Side-chain substitutions in a nanobody against an AraC family regulator

A phenylalanine in a loop near the target's C-terminus offers a binder a broad aromatic face, in a site otherwise made of helices and loops that mix nonpolar and charged side chains. The target is an AraC family transcriptional regulator from Enterobacterales, a mar-sox-rob regulon activator.

Target sequence: MQKEIIISLTEWIDQNLGNNLSIDEVAAKSGYSKWHLQRMFRAMTRQTLGDYIRDRRLAKAAEALCVSQRPVFDIALQYGYESQQTFSRVFRRKFDLTPTAYRHSQRCRPVPAFSNVGSLS

Starting nanobody: EVQLVESGGRLVRTGGSLRLSCAASGFTFDIFGMGWFRQAPGKEREVVAAISKDGKKTWHADFVKGRFTISRDNAKNTVYLQMNSLKPEDTAVYYCAALLPRFTYRPLGGANYWGQGTQVTVSS

Predicted structure:
């Protein structure tokens, strides 16, 4: 069923974002042609697969900034950016803050309420 | 066109109750997790509650735990926030958001779509 395929694929994408994931690799995993997969994905999510992957990389990078002390450069490399400069520019466009500013902002702070929540993932 | 439309925000007394609704259209609703967020004047937007795509898992921020309950009706493409025992501190614009992949509740770029918000005002 198309819904289950998309759900499973988005979960798999999240587990593989740090491996320089391409649309060709996602299509190979899914067993669909690249064209059919992208059409199906857009029909259900209203996003292109490429935009989804890019946004997920930024979201996972943002989470890594919040939950770790890892250098920004290392996080940028993990999520497929060749330089911290490129990463910072793209990150700022999405979040309106540089990665360093985001890390120290209230948007990252785990309030005590969040420490009591099990994973929703 | 993707739309998330919040409704139900209004002025209520301290101790009162209010139910917010968020009607979704233009995408496959039941593959998305949903969340309620709020932003009070002069504060950053914060997550209030989140619910998984099938409604089986929920999370509530400690500042609303026991008072607010998130739920969803996938047949109606709607997510709800039942708000009880309201306090002046709950005064904010409340936003719903659609989240993919499943079960994410963090606002840190995880939300794919946002509503326009509905104002809730709690008077003393």
């Amino acid at each position: 069923m198309q819904k289950e395929i998309i759900i499973s694929l988005t979960e798999w994408i999240d587990q593989n974002l740090g491996n320089n994931l391409s649309i060709d690799e996602v299509a190979a995993k899914s067993g669909y042609s690249k064209w059919h997969l992208q059409r199906m994905f857009r029909a259900m999510t209203r996003q292109t697969l490429g935009d989804y992957i890019r946004d997920r990389r930024l979201a996972k990078a943002a989470e890594a900034l919040c939950v770790s002390q890892r250098p920004v450069f290392d996080i940028a490399l993990q999520y497929g950016y060749e330089s911290q400069q490129t990463f910072s520019r793209v990150f700022r466009r999405k979040f309106d803050l540089t990665p360093t500013a985001y890390r120290h902002s209230q948007r990252c702070r785990p309030v005590p309420a969040f420490s009591n929540v099990g994973s929703l993932s | 066109e993707v739309q998330l439309v919040e409704s139900g925000g209004r002025l209520v007394r301290t101790g009162g109750s209010l139910r917010l609704s968020c009607a979704a259209s233009g995408f496959t609703f039941d593959i998305f997790g949903m969340g309620w967020f709020r932003q009070a004047p002069g504060k950053e937007r914060e997550v209030v509650a989140a619910i998984s795509k099938d409604g089986k898992k929920t999370w509530h921020a400690d500042f609303v735990k026991g008072r607010f309950t998130i739920s969803r009706d996938n047949a109606k493409n709607t997510v709800y926030l039942q708000m009880n025992s309201l306090k002046p501190e709950d005064t904010a614009v409340y936003y719903c958001a659609a989240l993919l992949p499943r079960f994410t509740y963090r606002p840190l770029g995880g939300a794919n779509y946002w509503g326009q918000g509905t104002q809730v005002t709690v008077s003393s």

All structures and binding changes here are computed predictions, not observations. Numbering runs sequentially along each chain, without an antibody scheme. Each mutant is compared with the parent, the best design so far.

Mutant 1. With arginine in place of Phe32 in CDR1, the binder likely ranks far below the parent. The ring rests on target Thr45, whereas the mutant cannot be placed reliably. A flexible, charged side chain is probably a poor substitute for that flat nonpolar surface.

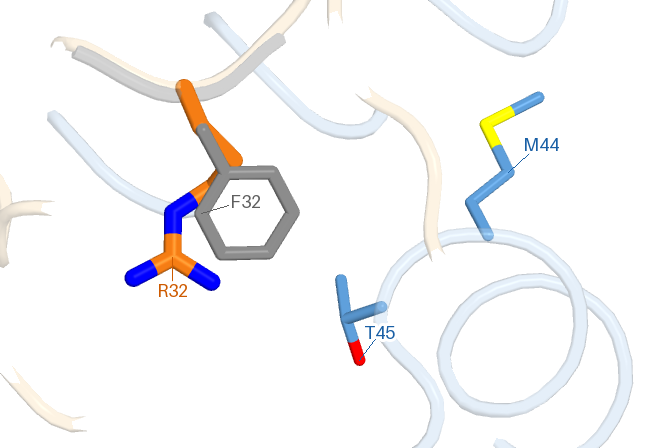
Arginine (new, orange) in place of Phe32 (old, gray), overlaid on the parent's pose, with target Met44 and Thr45 (blue). The close-ups each come from a single predicted structure, whose polar contacts are dashed; only those that persist from model to model count as bonds in the text.

Mutant 2. This mutant has glutamate in place of Ile31 in CDR1 and leucine in place of both Tyr105 and Tyr113 in CDR3, and is predicted to bind far more weakly. In the parent, Ile31 lies against target Lys3, Ile7 and Met44, Tyr113 hydrogen-bonds to the target backbone at Thr45 and Arg46, and Tyr105 has no steady partner. No convincing arrangement emerges for the mutant, and the substitutions' effects cannot be separated.

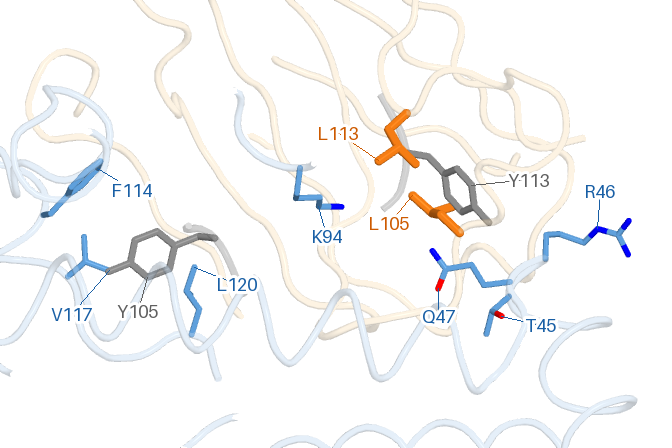
Leucines in place of Tyr105 and Tyr113, on the parent's pose, with target Thr45, Arg46 and Phe114.

Mutant 3. Arginine in place of Leu108 in CDR3 likely disfavors complex formation strongly. The leucine sits against target Tyr102 and Arg107, while the mutant's placement is uncertain. Repulsion from that target arginine is a plausible cause.

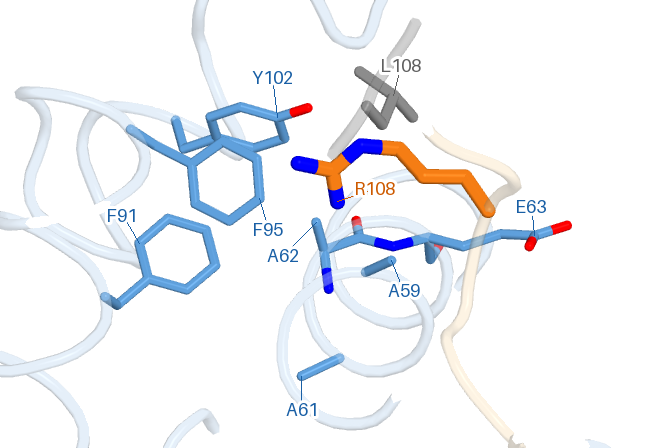
Arginine in place of Leu108, on the parent's pose, with target Ala62, Phe95 and Tyr102.

Mutant 4. The predicted effect of glutamine in place of Asp30, aspartate in place of Leu108 and valine in place of Asn112 is strongly negative. CDR1 gives up its salt bridge to target Lys3, while CDR3 loses the leucine's nonpolar surface and the amide that hydrogen-bonds to target Gln47. Without a dependable model of the mutant complex, any of these could be responsible.

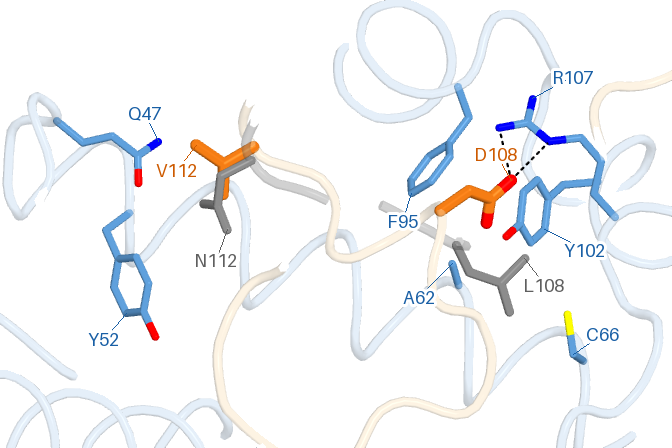
Aspartate in place of Leu108 and valine in place of Asn112, with target Gln47, Tyr102 and Arg107.

Mutant 5. With tryptophan in place of Lys53, aspartate in place of Tyr105 and isoleucine in place of Gly109, the binder likely ranks above the parent. The nanobody shifts, and Trp53 in CDR2 keeps the lysine's contact with target Ile7. In CDR3, Asp105 gains a backbone hydrogen bond to target Val111, despite nearing the like charge of target Glu63. Where Gly109 only grazes the target, Ile109 settles against its Ala59, Ala62, Phe95 and Tyr102. Covering this nonpolar patch may help, though no substitution is tested alone. All three carry forward.

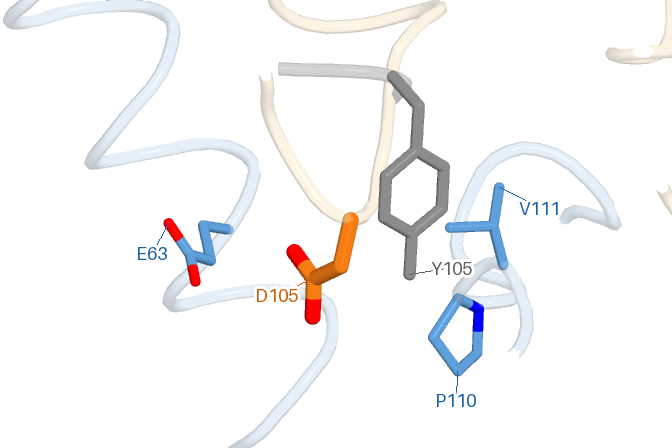
Aspartate in place of Tyr105, with the parent overlaid on the new pose, beside target Glu63, Pro110 and Val111.

Mutant 6. Against this new parent, the mutant with valine in place of Ala111 in CDR3 is predicted to bind tighter. The alanine brushes target Lys94 and the valine has no lasting contact, so the benefit may come through loop shape. Binder Leu100 gains a backbone hydrogen bond to target Tyr52, and binder Pro101 now meets target Thr10. The valine is kept.

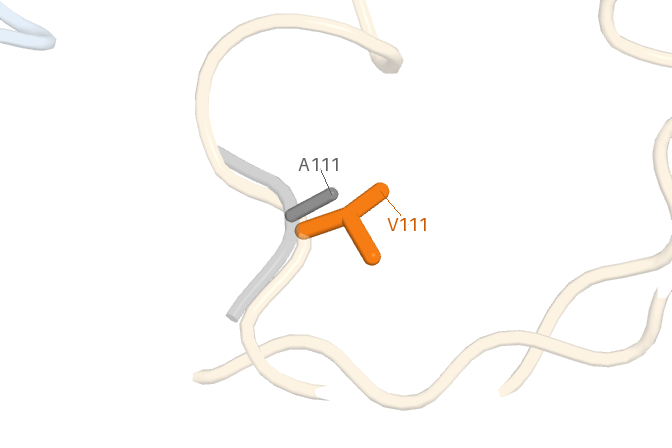
Valine in place of Ala111, with no target residue near enough to draw.

Mutant 7. Tyrosine in place of Thr104 in CDR3 likely disfavors complex formation. Threonine hardly reaches the target, while tyrosine leans on and hydrogen-bonds to target Arg56. However, binder Asp105 loses its hold on target Pro110 and Val111, suggesting that the new contact costs more than it returns.

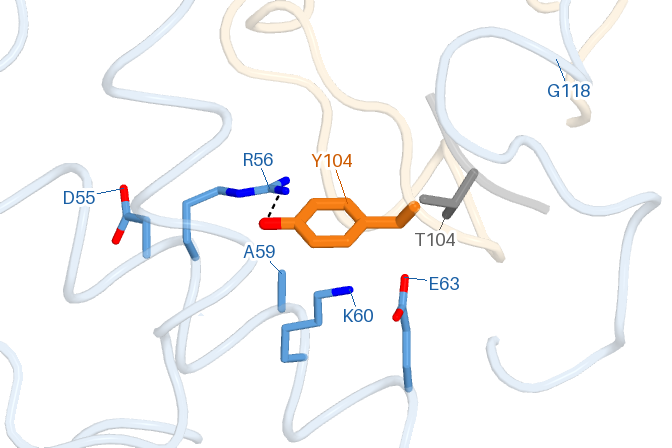
Tyrosine in place of Thr104, with target Arg56 and Glu63.

Mutant 8. The computed effect of phenylalanine in place of Trp59 in CDR2 is negative. Both rings meet target Phe114, but the smaller one trades target Val117 for Val111. The broader indole probably covers this stretch better.

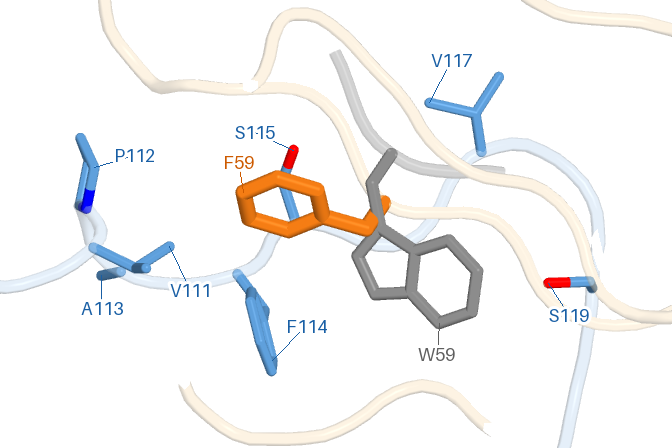
Phenylalanine in place of Trp59, with target Val111, Phe114 and Val117.

Mutant 9. With valine in place of Arg106 in CDR3, the binder likely ranks far below the parent. The arginine lies along target Cys66, Cys108 and Pro110 and hydrogen-bonds to the Cys108 backbone. Valine, short and lacking a side-chain donor, touches target Phe95 instead.

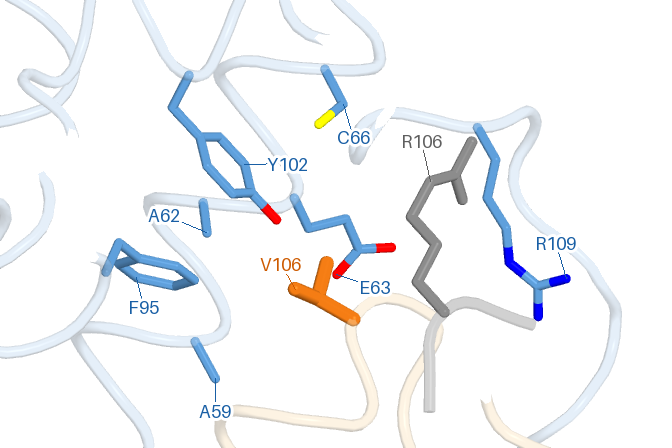
Valine in place of Arg106, with target Cys66, Phe95 and Tyr102.

Mutant 10. The mutant with leucine in place of Ile31 is predicted to bind far more weakly. Leucine keeps target Lys3, Ile7 and Met44 and adds Ile6, while binder Leu100 loses its hydrogen bond to target Tyr52. These contacts do not readily explain so large a drop, though the altered branching may matter.

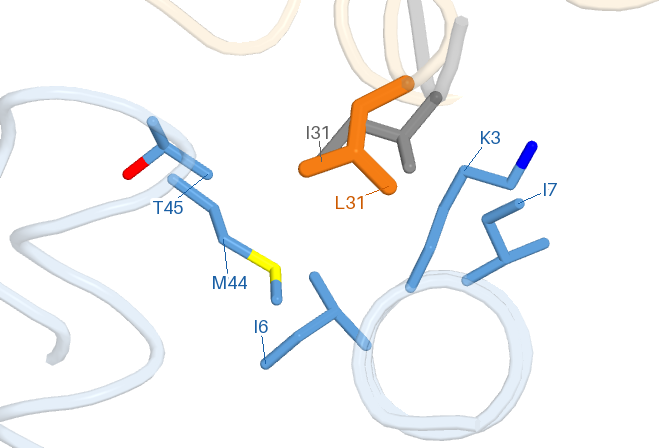
Leucine in place of Ile31, with target Lys3, Ile6, Ile7 and Met44.

Mutant 11. Serine in place of Ile31 likely disfavors complex formation strongly. No reliable docking remains, perhaps because a small polar side chain cannot cover target Ile7 and Met44. Together with the leucine result, this suggests a need for both nonpolar surface and isoleucine's shape.

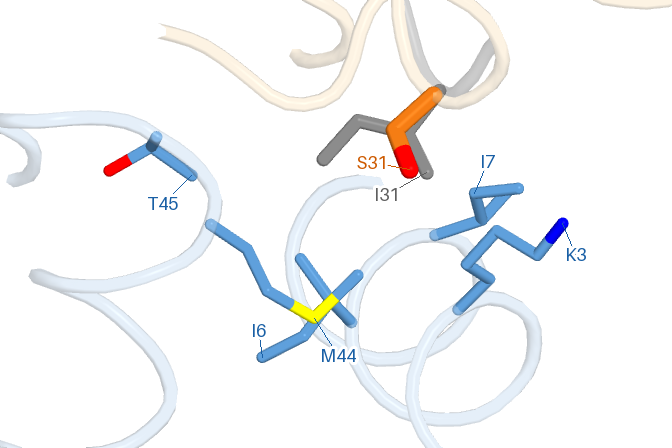
Serine in place of Ile31, on the parent's pose, with target Lys3, Ile7 and Met44.

Mutant 12. The modelled effect of lysine in place of Arg106 is strongly negative. The binder moves, and lysine abandons the arginine's partners to skim target Lys60. Neighboring Asp105 also lets go of target Pro110 and Val111. Positive charge alone seems insufficient here.

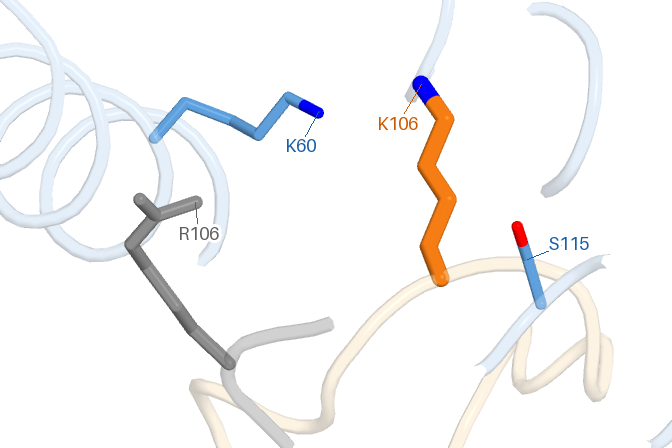
Lysine in place of Arg106, with the parent overlaid on the new pose, beside target Lys60 and Ser115.

Mutant 13. With methionine in place of Arg106, the binder likely ranks below the parent. Methionine rests on target Glu63 and Cys66 but lacks the hydrogen bond to Cys108. Its long chain may preserve part of arginine's packing, which would explain a milder loss than with valine or lysine.

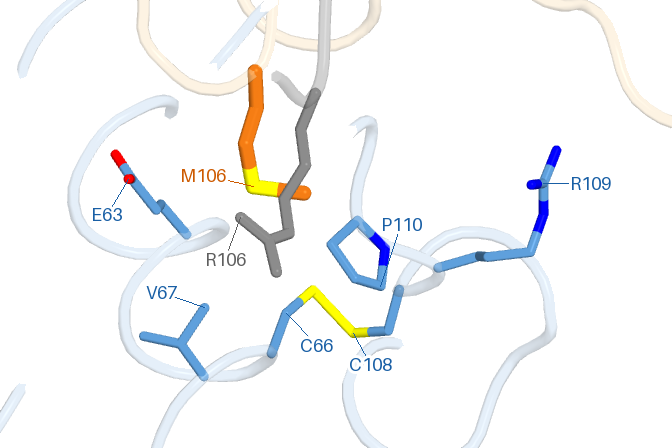
Methionine in place of Arg106, with target Glu63, Cys66 and Cys108.

Mutant 14. The mutant with glutamate in place of Gly110 in CDR3 is expected to bind far more weakly. Glycine scarcely meets target Arg56, whereas glutamate forms a salt bridge with it but presses against negatively charged target Asp55. The nanobody shifts, and its Val47 and Ala50 leave target Phe114. Repulsion or added bulk probably outweighs the salt bridge.

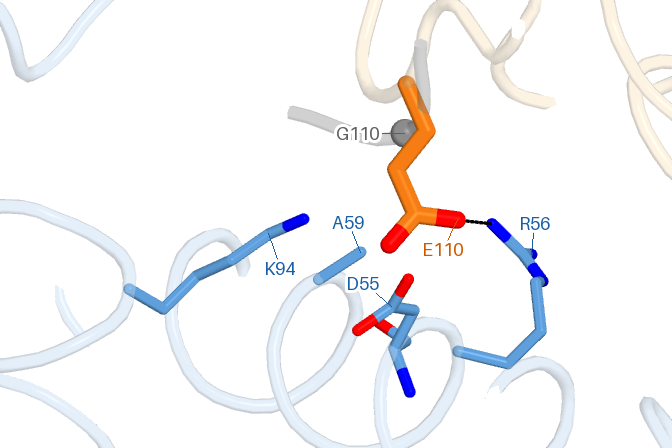
Glutamate in place of Gly110, with target Asp55 and Arg56.

Mutant 15. Histidine in place of Tyr113 likely disfavors complex formation strongly. Both residues hydrogen-bond to the backbone of target Thr45, so the contacts leave this result unexplained.

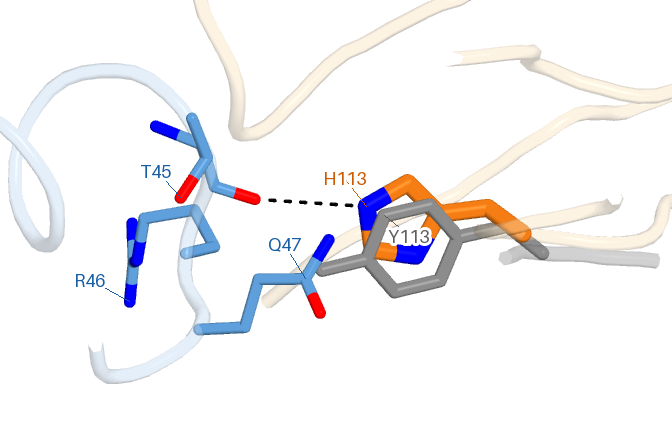
Histidine in place of Tyr113, with target Thr45, Arg46 and Gln47.

Mutant 16. The predicted effect of tyrosine in place of Gly33 in CDR1 is positive. Glycine has no steady partner, and tyrosine only brushes target Leu120. Binder Leu100 regains target Thr45, while binder Phe103 leaves target Phe114. The gain may be indirect, with the ring supporting nearby loops. The tyrosine is kept.

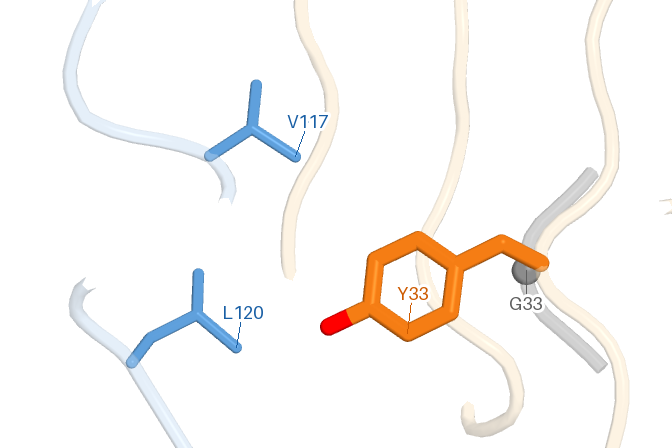
Tyrosine in place of Gly33, with target Val117 and Leu120.

Mutant 17. With asparagine in place of Phe103, leucine in place of Asp105 and tryptophan in place of Leu108, the binder likely ranks below the parent. Positions 103 and 108, largely idle in this parent, find partners as the binder shifts: Asn103 meets target Asp14 and Gln15, and Trp108 meets target Val111. Position 105 exchanges target Pro110, Val111 and Phe114 for a backbone hydrogen bond to Glu63. That exchange may be costly, but no single substitution can be blamed.

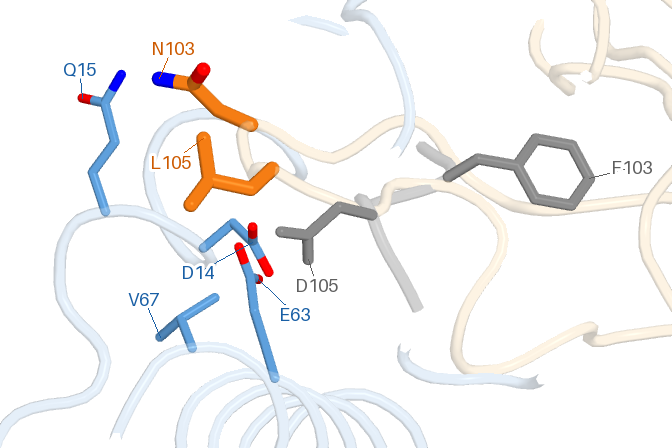
Leucine in place of Asp105 and asparagine in place of Phe103, with the parent overlaid on the new pose, beside target Asp14, Gln15 and Glu63.

The best design is mutant 16, which carries Tyr33, Trp53, Asp105, Ile109 and Val111 and is predicted to bind far better than the starting nanobody.

Final sequence: EVQLVESGGRLVRTGGSLRLSCAASGFTFDIFYMGWFRQAPGKEREVVAAISWDGKKTWHADFVKGRFTISRDNAKNTVYLQMNSLKPEDTAVYYCAALLPRFTDRPLIGVNYWGQGTQVTVSS

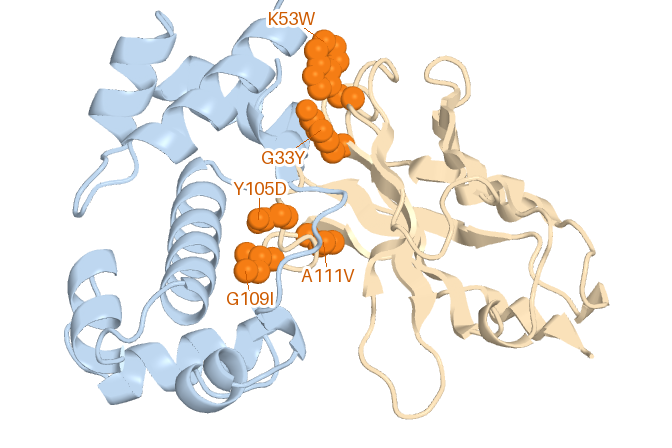
The final complex, with the target pale blue, the binder pale orange and the changed side chains as orange spheres.

The predictions favor a binder that covers the target's nonpolar patches and hydrogen-bonds to its backbone. Single substitutions support isoleucine at binder position 31 against target Ile7 and Met44, phenylalanine at 32 and tyrosine at 113 beside target Thr45, tryptophan at 59 on target Phe114, and arginine at 106 reaching target Cys108. Binder Trp53, Asp105 and Ile109 are favored as a group, while its Tyr33 and Val111 seem to help indirectly.

The predictions argue against charge at binder positions 32 and 110 and a large ring at 104. They also discourage seemingly conservative swaps at 31, 59, 106 and 113, and new contacts gained at the expense of the grip on the target's Pro110 to Phe114 loop.